The target is a DUF2188 domain-containing protein, possibly a single domain of it, and the binder is a 122-residue nanobody (VHH).

Target sequence: MSIFATITDLSSGEVIERLGPFESATEGRTACAKAAGAVLMWQRAGYSWEAKEGGRVYQVPRDTVLEPEQE

Starting binder sequence: QVQLQESGGGLVQAGGSLRLSCAASGTSFRIYSAGWYRQAPGKERELVAGITALGFTFYADSVKGRFTISRDNAKNTVYLQMNSLKPEDTAVYYCAVNFEDVDEPDDLSPYWGQGTQVTVSS

Folding the sequences together gives this model.
């Protein structure tokens, strides 16, 4: 499975960078922390993990979400 | 339920050392990542040190070479070793921890401690 992280500018909503591929969400979150130059505090945001730091939003897909929910 | 208990603060003379601890209560969670923050009167809260799940560390420039973040996963505890303390280090120190559920490893939750006072006298 390939995981990609997304860095977004908080004020504009514009994607600044995508990081990856990673083999796990943990590797993606670590790469985000390195890019931020700070440890990040992750919260669940739907199908992804989200952290905010320095005017940016970092997002990493959850490992366990492989398909859209069907209802 | 997860609770964080901070300890190790207090009054110390300049040049001294303190070790802060942030221990989690509960047995169903383990530390994913953690950070120590501080806030002095009249100043903004700032990140002092952080450690990621894979062990990568971050330090504020003002503390590099003097402070060391570490963790003991068996005790669910994060430490901040503070050496060569200066009056400028006087602040309330807060730990922040991302915990992961032992039974659901992709279930992270952030938690904050109540803070511990560190006072460095000249």
């Amino acid at each position: 499975m390939s995981i990609f992280a997304t860095i977004t500018d908080l004020s504009s909503g514009e994607v600044i960078e995508r990081l990856g591929p990673f083999e796990s969400a943990t590797e993606g979150r670590t790469a985000c922390a390195k890019a931020a130059g700070a440890v990040l505090m992750w919260q669940r945001a739907g199908y992804s993990w989200e952290a905010k730091e320095g005017g940016r939003v970092y997002q990493v897909p959850r490992d366990t979400v492989l398909e859209p929910e069907q209802e | 339920q997860v609770q964080l208990q901070e300890s190790g603060g207090g009054l110390v003379q300049a040049g001294g050392s303190l070790r802060l601890s942030c221990a989690a209560s509960g047995t169903s969670f383990r530390i994913y990542s953690a950070g120590w923050y501080r806030q002095a009167p009249g100043k903004e809260r700032e990140l002092v040190a952080g450690i990621t799940a894979l062990g990568f560390t971050f330090y504020a420039d003002s503390v590099k070479g003097r402070f060391t973040i570490s963790r003991d996963n068996a005790k669910n505890t994060v430490y901040l070793q503070m050496n060569s303390l200066k009056p400028e280090d006087t602040a309330v120190y807060y730990c922040a921890v991302n915990f992961e559920d032992v039974d659901e490893p992709d279930d992270l939750s952030p938690y904050w401690g109540q803070g511990t006072q560190v006072t460095v006298s000249s």

The site on the target spans helix residues T26, R29 and T30, a loop from G37 to W42, and strand residues Q43, R44, W49 and E53. Numbering is sequential along each chain and follows no antibody scheme. All structures and effects described here come from a structural model and remain unverified by measurement.

At the start, the binder's CDR1 meets the target helix through Y32. In CDR2, L54 and F56 lie near that helix and F58 reaches the start of the loop, beside framework residue L47. CDR3 covers the target's M41, W42 and W49. Each mutant is made from the working design, the best so far, and compared with it.

The P110->L mutation is predicted to boost affinity for the target. Proline at this CDR3 position only grazes the target's M41, W42 and Q43, whereas leucine rests against M41 and Q43. The longer hydrophobic side chain probably covers the methionine better. The surroundings shift too: binder Y37 joins in around M41, binder S33 hydrogen-bonds to the backbone of target L40, and binder L47 moves from the target's A38 and V39 to E53. Binder L54 leaves target T26. The working design now carries L110.

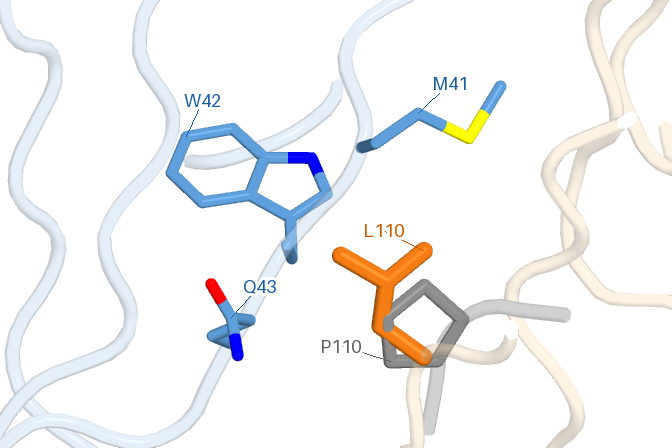
P110->L beside target M41, W42 and Q43, with the old side chain in gray, the new one in orange and target residues in blue. Here and below, any dashes link polar atoms that lie close in one sampled model; the text goes by what most predictions agree on, which may be fewer bonds.

The computed binding call for A96->I is a loss. Alanine and isoleucine at this CDR3 position both touch target M41, so the added bulk finds no new partner. Binder D106 gains a hydrogen bond to target W49, but binder Y37 loses M41 and binder L47 loses target E53. Isoleucine may crowd the space around the methionine. A96 stays.

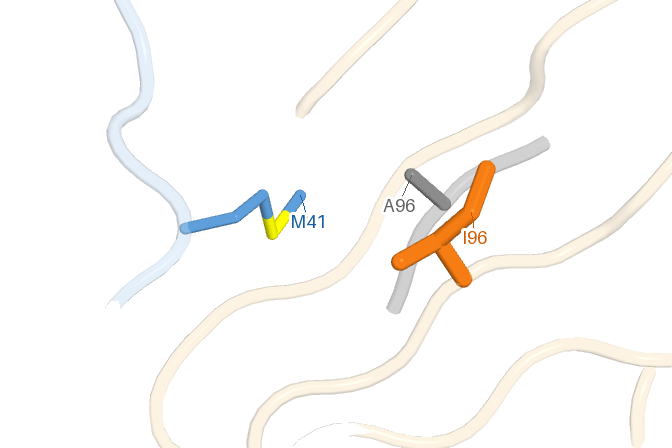
A96->I next to target M41.

Entry for the D106->S variant. Predicted verdict: a roughly equivalent binder. In the working design, this CDR3 aspartate forms a salt bridge with target R29 but also sits near the like charge of target D63. Serine only skims R29, W49 and D63, and the bond from binder S33 to the target's L40 backbone goes. Giving up an attraction and a repulsion together may come out about even. The mutation is not kept.

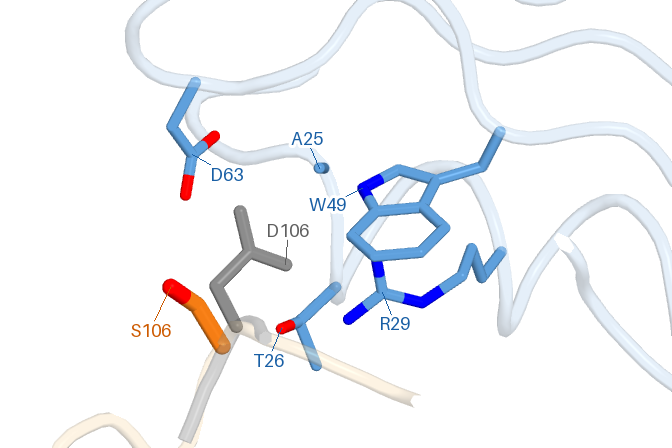
D106->S with target A25, T26, R29, W49 and D63.

Adding F58->N to the binder should make binding tighter. Phenylalanine in CDR2 leans on target A38. Asparagine keeps that contact and adds a hydrogen bond to the backbone of target V39, suggesting that this loop edge suits a polar partner better than a ring. Binder L47 regains V39, while binder S33 lets go of the target's L40 backbone. N58 joins L110 in the working design.

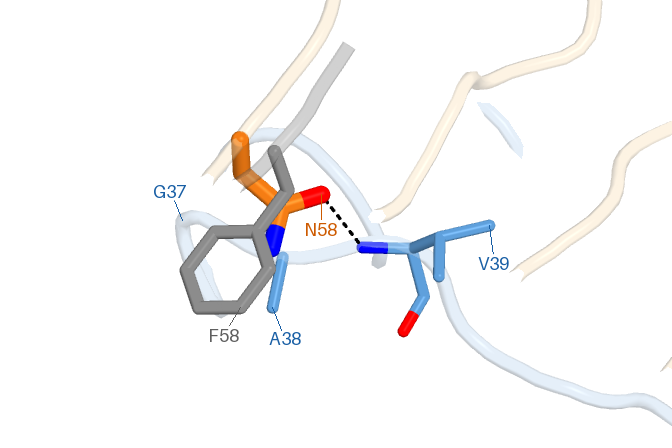
F58->N beside target G37, A38 and V39.

The S33->W mutation is expected to compromise affinity. The CDR1 serine lies at the fringe of target V39, L40 and M41. With tryptophan, the binder adopts a different pose and the ring lands on target T8 and G13. The likely reading is that so large a residue cannot fit against the loop in the original arrangement. S33 is retained.

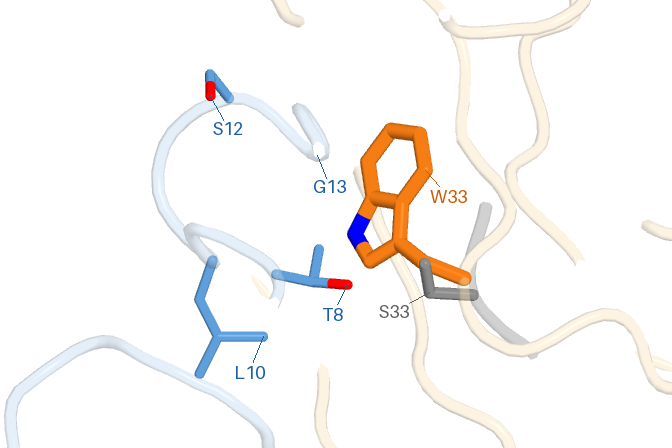
S33->W, with the old binder laid onto the new pose and target T8, L10, S12 and G13 drawn.

The predicted call for A96->I, now in the presence of N58, is a large loss. Isoleucine again touches target M41, as alanine does, and binder Y37 again loses it. Binder L47 also comes away from target V39. New contacts from binder D106 to target W49 and D63 do not appear to compensate. In both backgrounds, the result fits a shortage of room beside M41, and alanine remains.

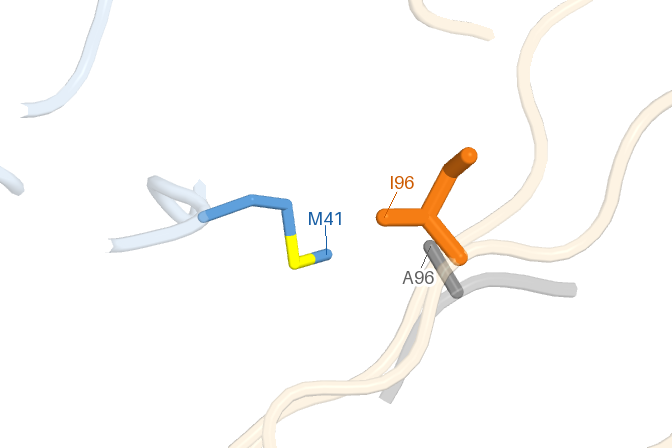
A96->I in the N58 background, with target M41.

Entry for the A34->D variant. Modelled verdict: an impaired binder. Both residues at this CDR1 position are only marginally in contact with target V39 and M41. Binder L47 loses V39, and binder D106 gains contacts with target W49 and D63. The direct contacts explain little, though a carboxylate near hydrophobic side chains would plausibly pay for shedding water with no partner in return. The working design keeps A34.

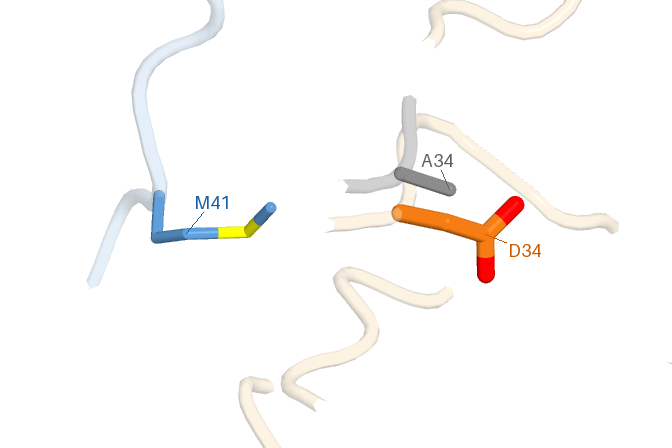
A34->D near target M41.

Adding Y32->L should make binding weaker. The CDR1 tyrosine hydrogen-bonds to R29 on the target helix, while leucine holds no lasting contact with the target. Leucine is shorter and has no hydroxyl, and nothing else in the interface changes, so the missing bond is the probable cost. Y32 stays.

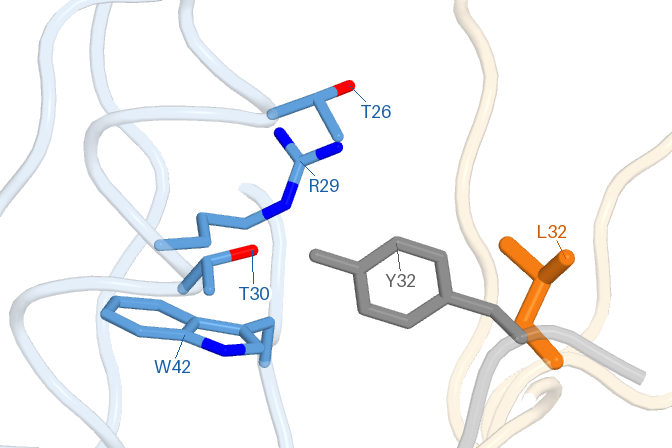
Y32->L with target T26, R29, T30 and W42.

The N58->D mutation is predicted to compromise affinity. Aspartate has nearly the shape of asparagine and still touches target A38, but the hydrogen bond to the target's V39 backbone disappears, along with binder L47's contact with V39. Bonds gained from binder S33 to the target's L40 backbone, and from binder D106 to its D63 backbone, seem insufficient. Asparagine can donate a hydrogen bond, which charged aspartate and phenylalanine cannot, so a donor is probably what this spot needs. N58 is retained.

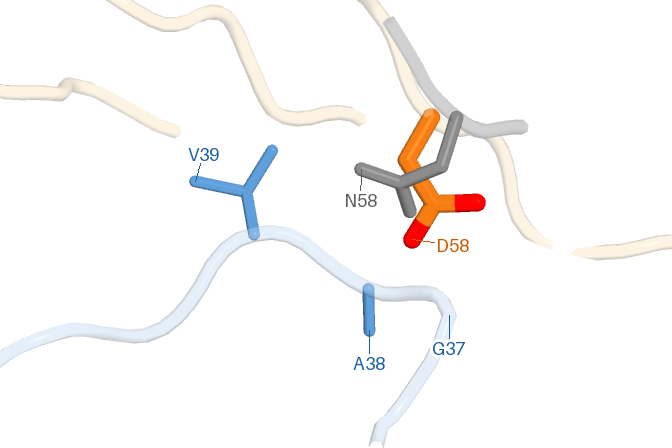
N58->D beside target G37, A38 and V39.

The computed binding call for G35->A is essentially no change. Glycine at this CDR1 position hardly reaches target V39 and M41, and alanine's methyl group settles against M41 with no other contacts altered. There seems to be room for a methyl, but little reward for it. The working design keeps glycine.

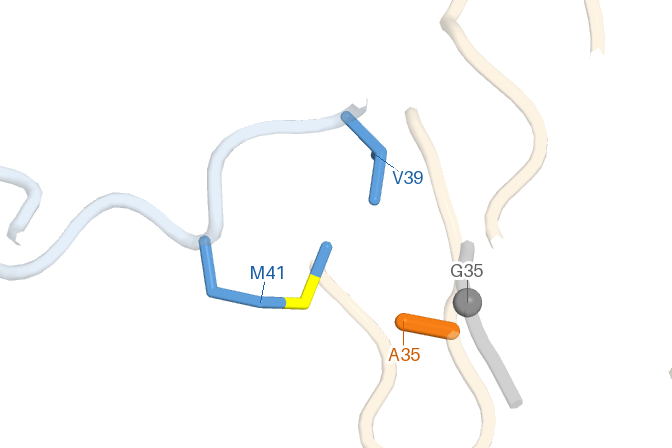
G35->A with target V39 and M41.

Entry for the G35->R variant. Predicted verdict: a severely impaired binder. Where glycine sits just clear of target V39 and M41, arginine leaves the model unable to place the binder reliably, so its contacts cannot be read. A space that accepts alanine is probably too small and too hydrophobic for a long, charged side chain. The mutation is dropped.

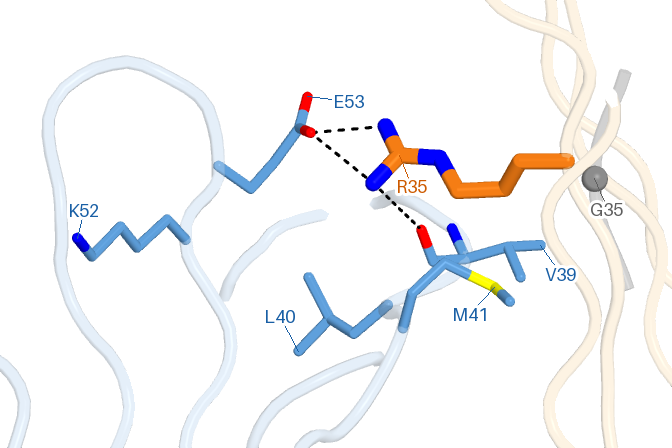
G35->R with target V39, L40, M41, K52 and E53.

Adding G50->R should make binding much weaker. This CDR2 glycine lies at the edge of contact with target V39, and arginine again yields no trustworthy arrangement of the complex. The glycine may matter for the room it leaves the target loop, although this mutant cannot separate bulk from charge. G50 stays.

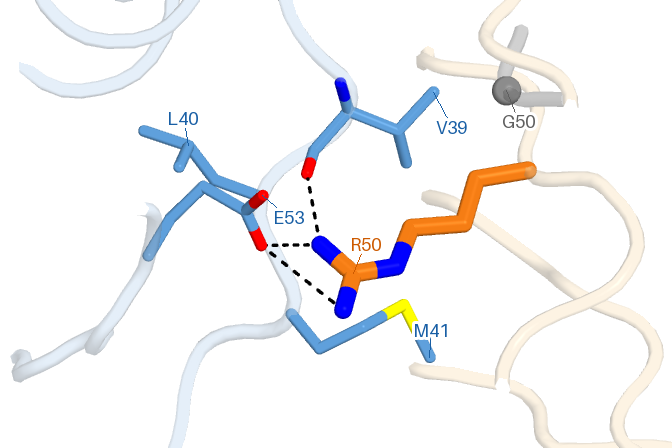
G50->R with target V39, L40, M41 and E53.

The A96->V mutation is expected to compromise affinity badly. Valine touches target M41 just as alanine does. Binder Y37 gains a hydrogen bond to target E53, but binder L47 loses target V39 and the salt bridge from binder D107 to target R44 breaks. Valine and isoleucine both branch close to the backbone, and that bulk may disturb the fit around M41 enough to affect more distant contacts. A96 is kept.

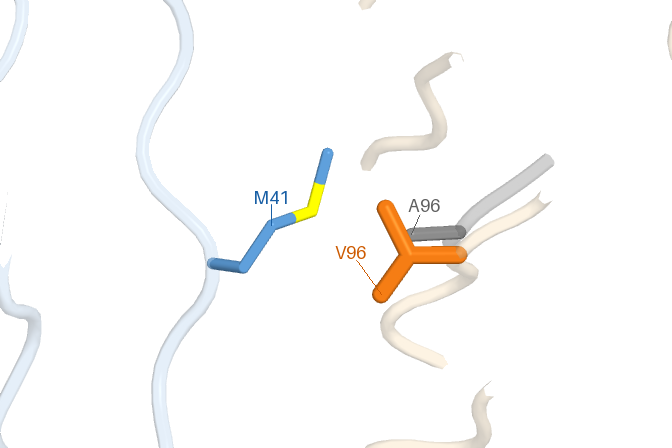
A96->V next to target M41.

The modelled binding call for L108->Y is a large loss. The CDR3 leucine nestles against target R29 and W49. Tyrosine keeps both and adds a hydrogen bond to R29, while binder Y32 loses its own bond to that arginine. An exchange of bonds hardly explains so large a drop, and the rigid ring may simply fit less well than leucine. L108 remains.

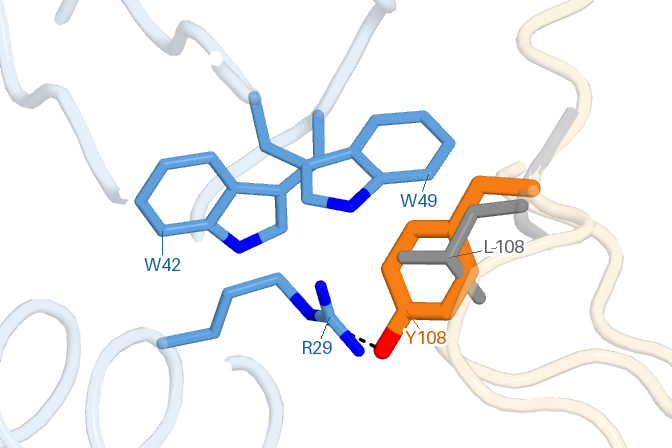
L108->Y with target R29, W42 and W49.

Entry for the D106->G variant. Predicted verdict: an improved binder. Removing the aspartate side chain ends both the salt bridge with target R29 and the repulsion from target D63. The glycine backbone now hydrogen-bonds to R29, and binder Y32 loses its bond to that residue. Serine also removes the charge without a gain, so the benefit probably comes from glycine's flexibility letting the backbone meet the arginine. G106 enters the working design.

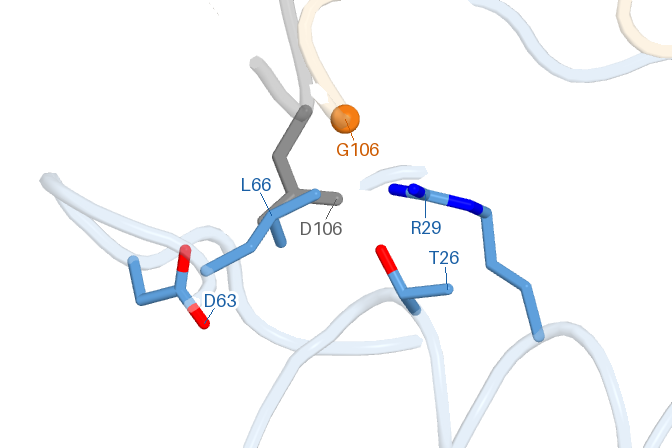
D106->G with target T26, R29, D63 and L66.

Adding L108->W should make binding much weaker. Tryptophan touches the same target residues as leucine here, R29, W42 and W49, and the only contact lost is between binder T52 and target V39. The contacts alone do not account for the size of the effect. Taken with tyrosine, the result suggests that this hollow suits a compact aliphatic side chain better than an aromatic one. The working design keeps L108.

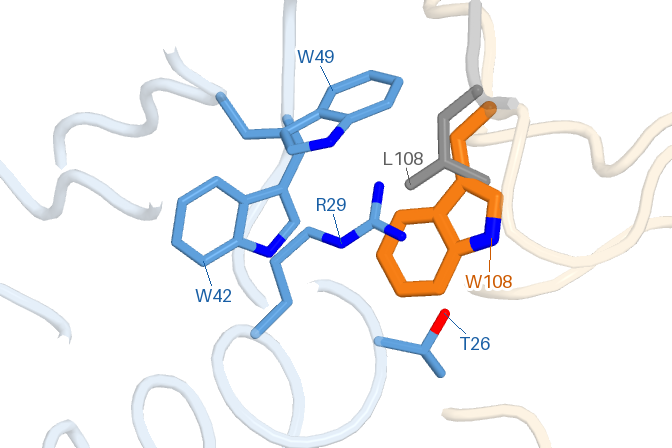
L108->W with target T26, R29, W42 and W49.

The best design overall carries P110->L, F58->N and D106->G. It is predicted to bind far better than the starting nanobody, and its interface is modelled with confidence.

Final binder sequence: QVQLQESGGGLVQAGGSLRLSCAASGTSFRIYSAGWYRQAPGKERELVAGITALGFTNYADSVKGRFTISRDNAKNTVYLQMNSLKPEDTAVYYCAVNFEDVDEPGDLSLYWGQGTQVTVSS

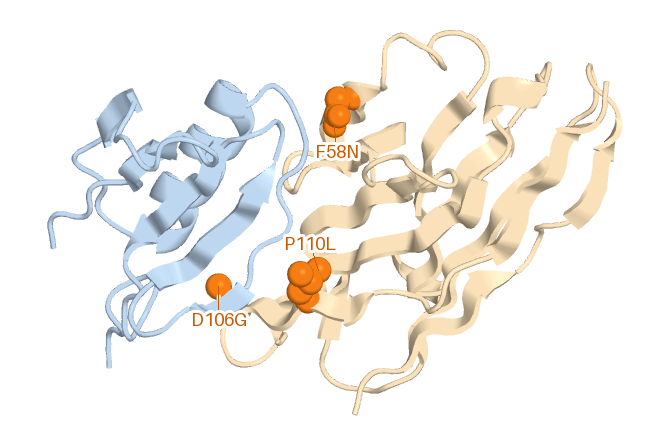
The whole final complex, with the target in pale blue, the binder in pale orange and side chains that differ from the start as orange spheres.

The predictions favor a close, largely hydrophobic fit around the target loop. Target M41 is the center, surrounded by the binder's Y37, A96, N98 and L110, with leucine preferred to proline at 110 and alanine to larger residues at 96. Binder L47 and T52 cover target V39. The loop's backbone offers hydrogen bonds, taken by binder N58 at V39 and N98 at W42, and position 58 does best with a neutral amide. Beside the loop, the models favor leucine at binder 108 against target R29, W42 and W49, glycine at 106 presenting its backbone to R29, and D107 pairing with target R44. Tyrosine is preferred to leucine at binder 32, though that comparison predates G106 and the loss of its bond to R29.

The same predictions argue against branched residues at binder 96, aromatic rings at 108, tryptophan at 33, aspartate at 34 or 58, and arginine at 35 or 50. Small binder residues facing the loop are best left small, since the space they leave appears to be where the target sits.